# Fitting a minibinder to a bacterial NTF2 family protein

The surface this binder covers is mostly β-sheet, with a hydrophobic middle, polar and charged residues around the rim, and a stretch near the C-terminus to one side. It belongs to a bacterial nuclear transport factor 2 (NTF2) family protein. All structures and outcomes here are model predictions, not experimental results.

Target sequence: MMTEGEKLIIELFEKIKKQQWDDIDKFIHPAFQSVHQDGSRNKEEEITTLKGLHMGEYYLSDFKMTQEQSLMVVTYTVRAQELIDGKHTLTKPSQRLSVFVKSRGRWRWLAHANFIPIEEVK

Starting binder, 94 residues: MARRRAVPVDISEEEARRLLRNGTSVGSLSLPDIDVYALVNPKGHLVLVAEDRKNNRYWRRRFEGSRFTNQEIAQLMAQMIMAVMRRRREEEQQ

Here is the predicted structure of the unmutated complex.
Amino acid sequence: MMTEGEKLIIELFEKIKKQQWDDIDKFIHPAFQSVHQDGSRNKEEEITTLKGLHMGEYYLSDFKMTQEQSLMVVTYTVRAQELIDGKHTLTKPSQRLSVFVKSRGRWRWLAHANFIPIEEVK
Amino acid sequence: MARRRAVPVDISEEEARRLLRNGTSVGSLSLPDIDVYALVNPKGHLVLVAEDRKNNRYWRRRFEGSRFTNQEIAQLMAQMIMAVMRRRREEEQQ
Repeated sequence: MMTEGEKLIIELFEKIKKQQWDDIDKFIHPAFQSVHQDGSRNKEEEITTLKGLHMGEYYLSDFKMTQEQSLMVVTYTVRAQELIDGKHTLTKPSQRLSVFVKSRGRWRWLAHANFIPIEEVK
Repeated sequence: MARRRAVPVDISEEEARRLLRNGTSVGSLSLPDIDVYALVNPKGHLVLVAEDRKNNRYWRRRFEGSRFTNQEIAQLMAQMIMAVMRRRREEEQQ
């Protein structure tokens, strides 16, 4: 049985794969921020980045979700085919955290974080 | 299971800034009025710091374990967000 958080993430990735940018614009909250190693992106910057991925097939696993009233946090693992240096490449597994807020009966994507492991560098 | 017993502790702004300055970030998240950071401190311990900008409150959770997977860190951050939200509600009901 698929939880609501799992459905939201799948919906997001289907929209990206199918290049449904008008639907993505409605899905993302105006106050959206994502945080990455090179800084943060607001809603418009995130959409621009997503367009540039030219994402193909994707594989999702390890869903966990926590909800408190109108706020939902979903963690999951993803691999996806993305355009990297002119070539479609399947990414390494990446752990993600997404936050959704429910307003007027709709869940909207409010925040996102990627995680990287700390590696010993000598 | 031992990781679920590290409850958020109210800390000063000065202590929160010290933790952020001295730790190495392994993840962070920004909501409109809450920031949450996952850090590894100089002793190699995982430390979560949350800033509640609406109420000018700062919270910390510290774990003395040596290794956490990214999945575990993400889940601990999710729990931290929810704990801050619960405490915000409790304080608003006063």

The binder's first strand sets L29 and L31 against a hydrophobic patch that includes target L97, V99 and L110. Its second helix runs across the sheet from target F115 to target E68. Each design mutates the parent sequence, meaning the best so far, and mutations carry forward only when the design improves on it.

## 1. L31V and N70H

Predicted binding after L31V and N70H is far worse than that of the parent sequence. Binder L31 originally touches target V99 and L110, while binder N70, on the helix, hydrogen bonds to the backbone of target F115. The variant cannot be placed reliably on the target, and either mutation could be responsible.

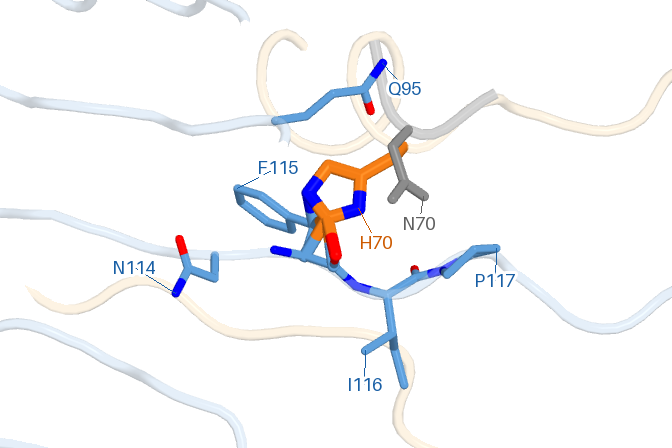
N70H, with the old side chain in gray, the new one in orange, and target residues including Q95, F115 and P117 in blue. Only one of the repeated predictions is pictured each time, with dashes for its possible hydrogen bonds; only those that persist from model to model count as bonds in the text.

## 2. L31Q

In this binder, L31Q sharply reduces predicted binding. Leucine's contacts with target V99 and L110 give way to an uncertain binding position. A polar amide probably suits this greasy patch poorly, since burying it costs hydrogen bonds to water.

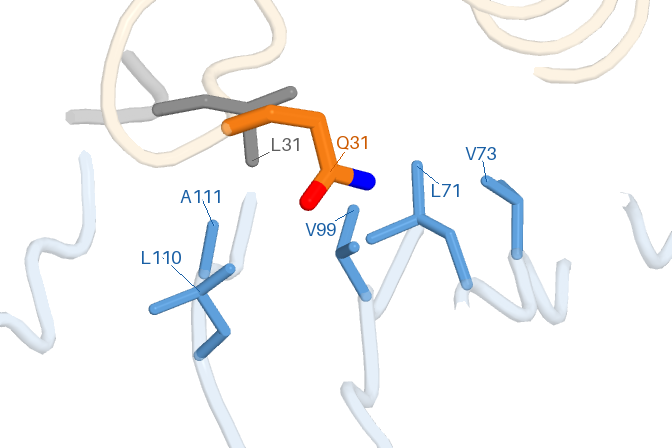
L31Q, overlaid on the parent's pose, near target V99 and L110.

## 3. V26I and R89L

The binder bearing V26I and R89L is expected to engage the target far less tightly than the parent sequence does. On the strand, I26 keeps valine's contact with target I118, adding V121 and a backbone hydrogen bond to I116. On the helix, L89 loses arginine's salt bridge to target E68 and finds no stable partner. That loss may matter, but its effect is not isolated.

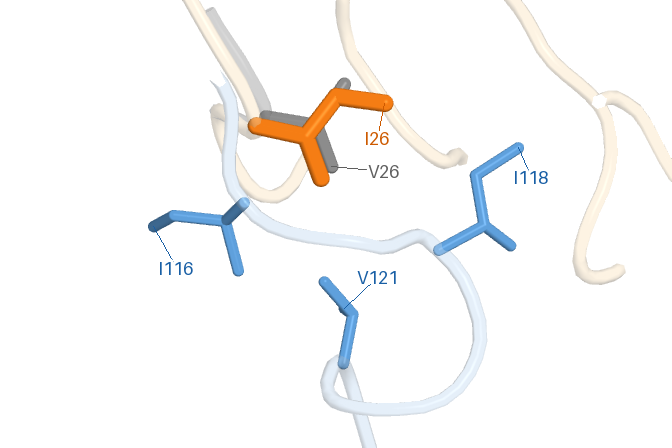
V26I beside target I116, I118 and V121.

## 4. Q71H and M82L

Modelled binding after Q71H and M82L falls far below the parent's. Both sit on the binder's helix, where Q71 meets target Q95 and M82 lies against target T66, Q67, E68 and V73. No dependable arrangement emerges for the variant, leaving the cause open.

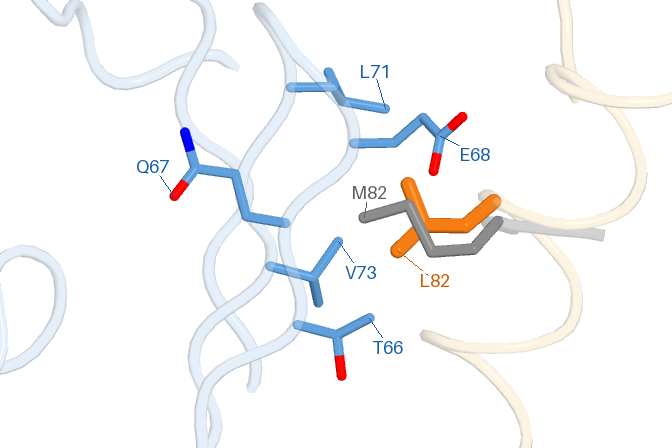
M82L among target T66, Q67, E68 and V73.

## 5. P32E

P32E is predicted to reduce binding greatly. The proline sits in the loop after the binder's first strand and touches target L110, whereas the glutamate variant has no clear placement. Trading a rigid, nonpolar ring for a flexible, charged chain may both loosen the loop and spoil that contact.

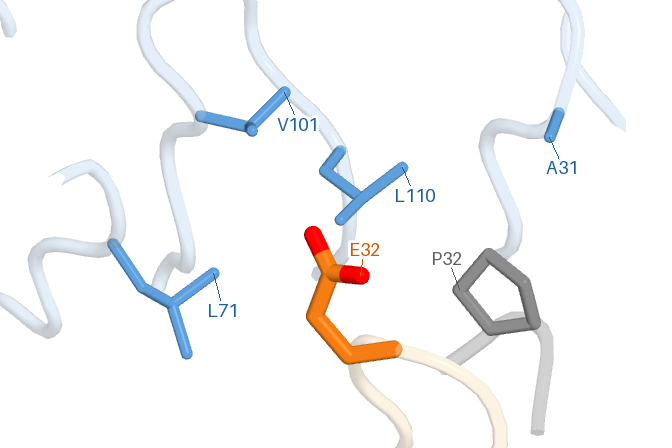
P32E, overlaid on the parent's pose, near target V101 and L110.

## 6. M82I

The binder bearing M82I is predicted to engage the target more tightly than the parent sequence does. Isoleucine touches the same target residues as methionine: T66, Q67, E68 and V73. Binder R89 even loses some packing against E68, so the contacts alone do not explain the gain. Perhaps the stiffer side chain gives up less freedom on binding. M82I joins the parent sequence.

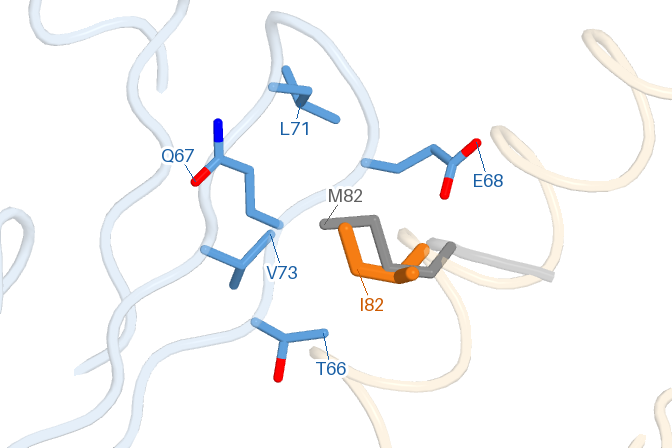
M82I among target T66, Q67, E68 and V73.

## 7. S25F

Computed binding after S25F is far worse than that of the new parent. Serine, on the binder's first strand, only grazes target I116 and V121, while phenylalanine rests against I116. The ring gains a contact, but may fit its surroundings awkwardly.

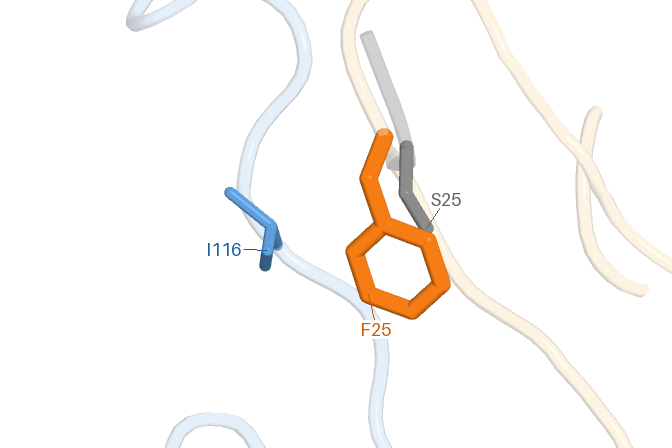
S25F next to target I116.

## 8. S25F and M77V

Together, S25F and M77V strongly reduce predicted binding. F25 again meets target I116, and V77 on the helix keeps methionine's contact with target F115 while adding L97. However, binder Q71, I73 and A74 lose their contacts with target D62, F115 and Q95, respectively, suggesting that the helix sits less well.

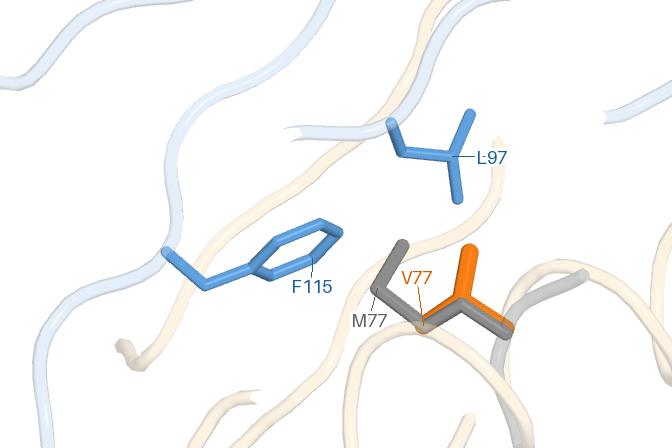
M77V beside target L97 and F115.

## 9. S25F and N70T

With S25F and N70T, the binder is expected to hold the target much less tightly than its parent does. Like asparagine, T70 touches target Q95, F115 and P117. F25 reaches target I116, and binder V26 loses target V121. Since S25F alone is already costly, this says little about threonine.

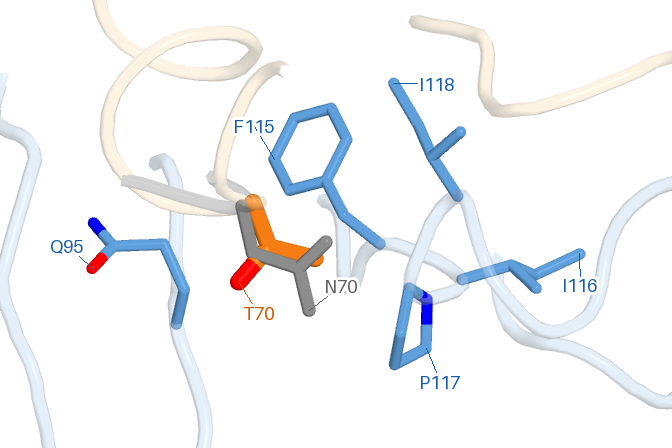
N70T near target Q95, F115 and P117.

## 10. N70D

Predicted binding after N70D is far poorer than the parent's. Asparagine nestles among target Q95, F115 and P117, but the aspartate variant cannot be positioned with confidence. The two are nearly the same size, which points to the added charge or the lost hydrogen bond donor near the target's backbone.

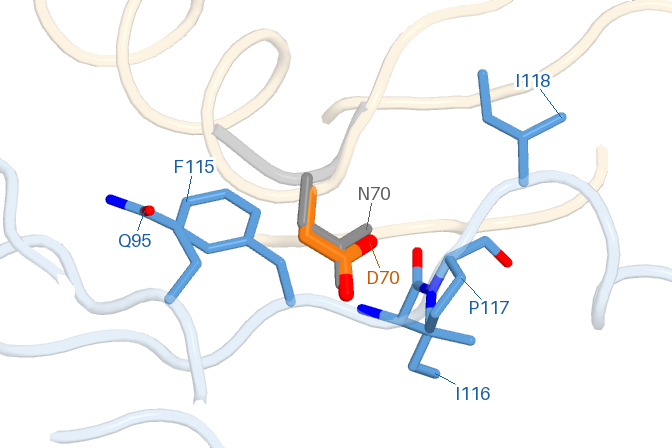
N70D, overlaid on the parent's pose, near target Q95, F115 and P117.

## 11. L29F and I73T

In this binder, L29F and I73T greatly weaken modelled binding. The parent's L29 fits among target L97, V99, A111, H112 and A113, and its I73 covers target F115 and I118. The variant's placement is unresolved. A ring might crowd the first site, and a small polar residue might underfill the second.

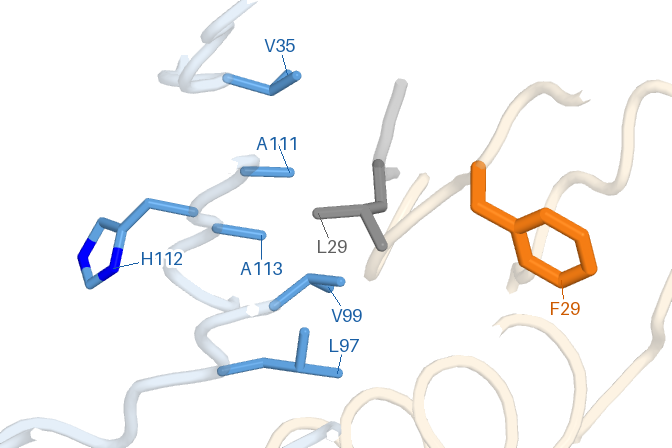
L29F, overlaid on the parent's pose, among target L97, V99, A111 and H112.

## 12. L31I

The binder bearing L31I is predicted to engage the target far less tightly than the parent sequence does. Both isomers touch target V99 and L110, so the contacts offer no explanation. Taken with L31Q, the result suggests that this site needs leucine's shape as well as its hydrophobicity.

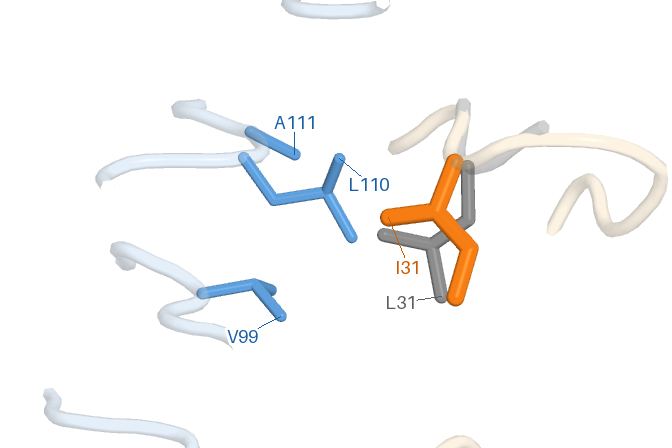
L31I beside target V99, L110 and A111.

## 13. I73Y and I81W

Computed binding after I73Y and I81W is much worse than the parent's. On the binder's helix, I73 contacts target F115 and I118, and I81 contacts target V73 and L97. Two large aromatics may overfill the space between helix and sheet, though there is no trustworthy model of the complex to confirm it.

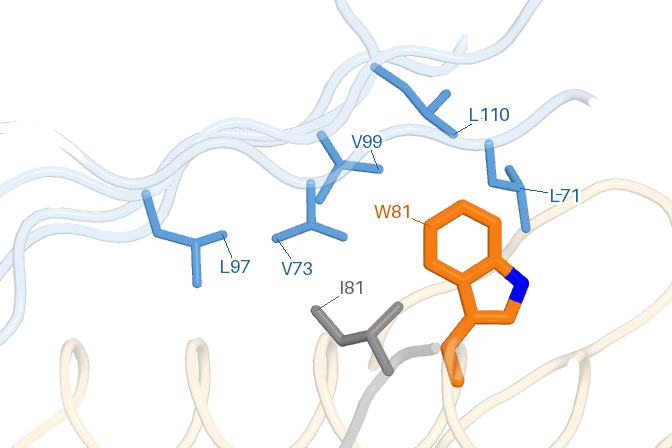
I81W near target L71, V73 and L97.

## 14. V26I

On its own, V26I sharply reduces predicted binding. Isoleucine retains the backbone hydrogen bond to target I116 and the contact with V121, and adds I118. Meanwhile, binder Q71 and A74 both lose target Q95. In this parent, extra bulk on the strand may come at the helix's expense.

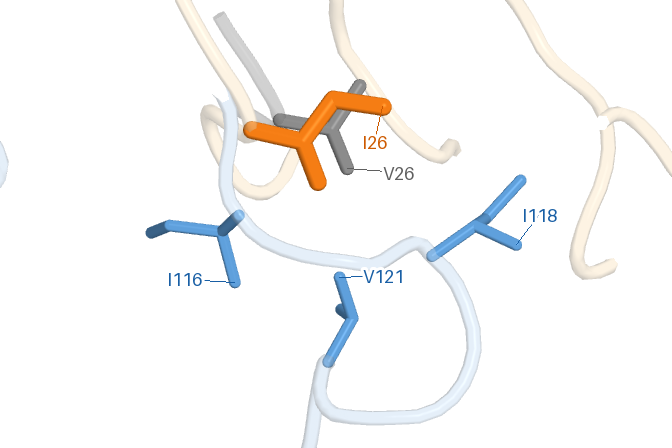
V26I with target I116, I118 and V121.

## 15. S28A and M77F

With S28A and M77F, the binder is expected to grip the target far less tightly than its parent does. Strand position 28 still only brushes target V35 and A113, and helix position 77 still leans on target F115. These unchanged partners do not reveal which mutation hurts, or why.

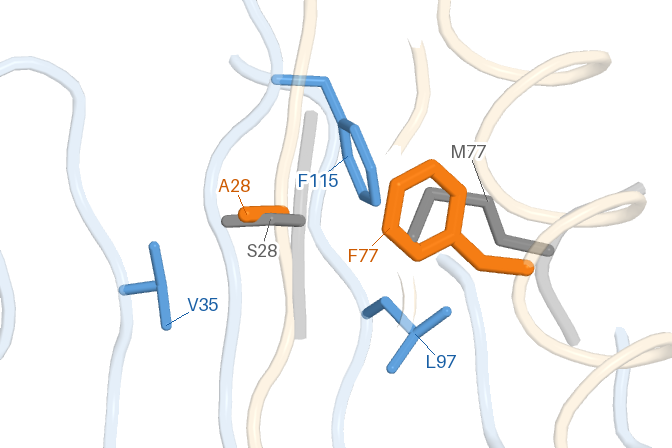
M77F and S28A with target V35, L97 and F115.

## 16. S25F and S28G

Predicted binding after S25F and S28G is far better than that of the parent sequence. Where serine made only glancing contact, F25 now lies against target V35, H36, Q37 and I116. G28, like the serine it replaces, hardly meets the target. Binder N70 gains a hydrogen bond to the backbone of target I118, and binder M77 reaches target L97, although the helix sheds some other contacts.

Design 7 puts S25F alone on the same parent, so adding S28G makes the difference. Removing a side chain near target V35 plausibly lets the strand settle and the ring find a fuller seat. S28G alone is untested, and both mutations carry forward.

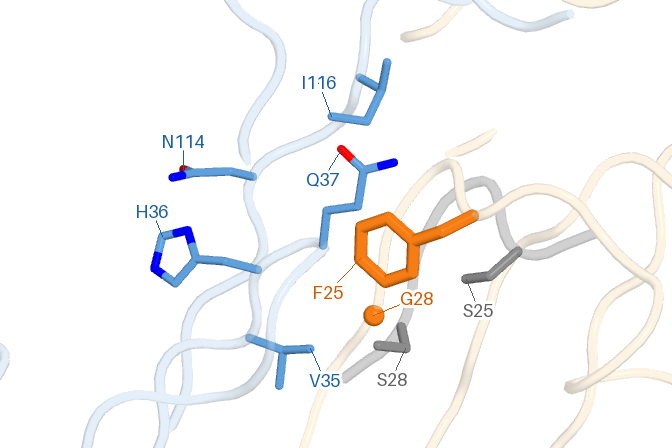
S25F and S28G with target V35, H36, Q37 and I116.

## 17. V26I and G27A

In this binder, V26I and G27A leave predicted binding about the same. I26 keeps valine's partners, and A27 rests on target F115, which glycine only skimmed. Binder M77 and I81 lose target L97, perhaps offsetting that gain. Either G27A or the new parent could explain why V26I is tolerated here. Neither mutation is kept.

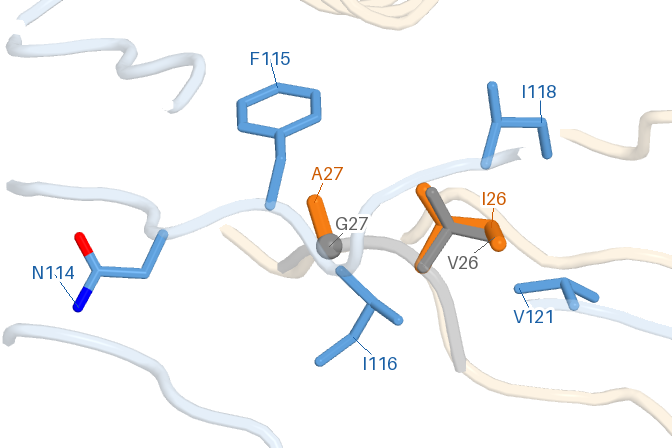
V26I and G27A near target F115, I116, I118 and V121.

## 18. G28I and N70F

The binder bearing G28I and N70F is predicted to engage the target far less tightly than the parent sequence does. Phenylalanine cannot supply asparagine's hydrogen bonds to the backbone of target I116 and I118, and isoleucine adds bulk where glycine left room near target V35. Either could explain why no reliable binding position emerges.

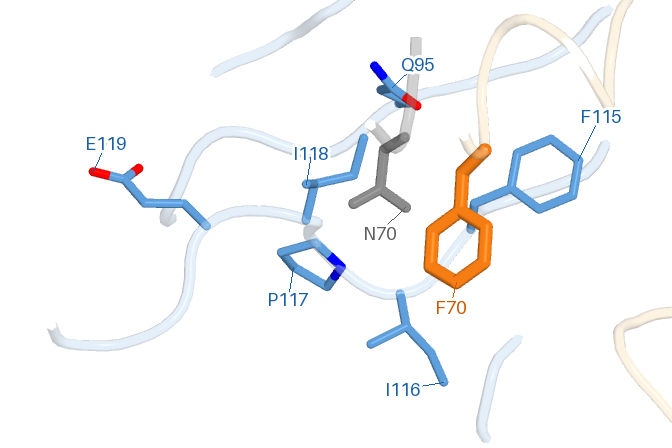
N70F near target Q95, I116, P117 and I118.

## What this target wants

The best overall is design 16, which carries S25F, S28G and M82I. Its interface is confidently modelled, and its predicted binding is far better than the starting binder's.

Final sequence: MARRRAVPVDISEEEARRLLRNGTFVGGLSLPDIDVYALVNPKGHLVLVAEDRKNNRYWRRRFEGSRFTNQEIAQLMAQMIIAVMRRRREEEQQ

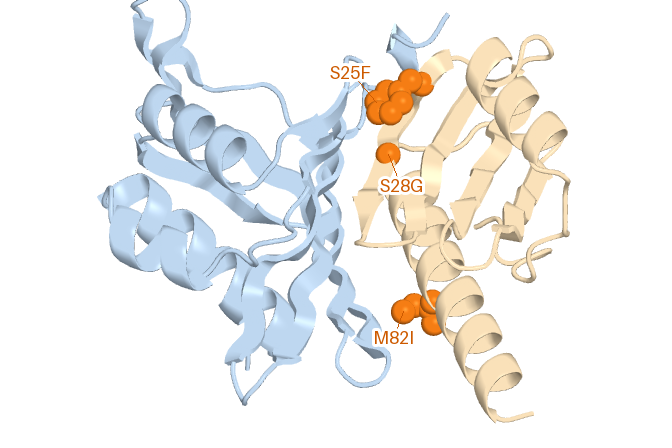
The final complex, with the target in pale blue, the binder in pale orange and side chains that differ from the start as orange spheres.

Along the binder's first strand and the following loop, the predictions favor L29, L31 and P32 over the patch formed by target L97, V99 and L110. They also favor phenylalanine at binder position 25 when paired with glycine at 28, with V26 holding the backbone of target I116.

On the binder's helix, they favor a neutral amide at 70 to hydrogen bond with the target's backbone, and isoleucine at 82. The best design also retains medium-sized hydrophobic residues at 73, 77 and 81, and salt bridges from R86 and R89 to target E68, though none of these is tested alone.

The predictions argue against polarity or β-branching at binder position 31 and negative charge at 32 or 70. More tentatively, because those mutations come in pairs, they discourage aromatics at 29, 70, 73, 77 and 81.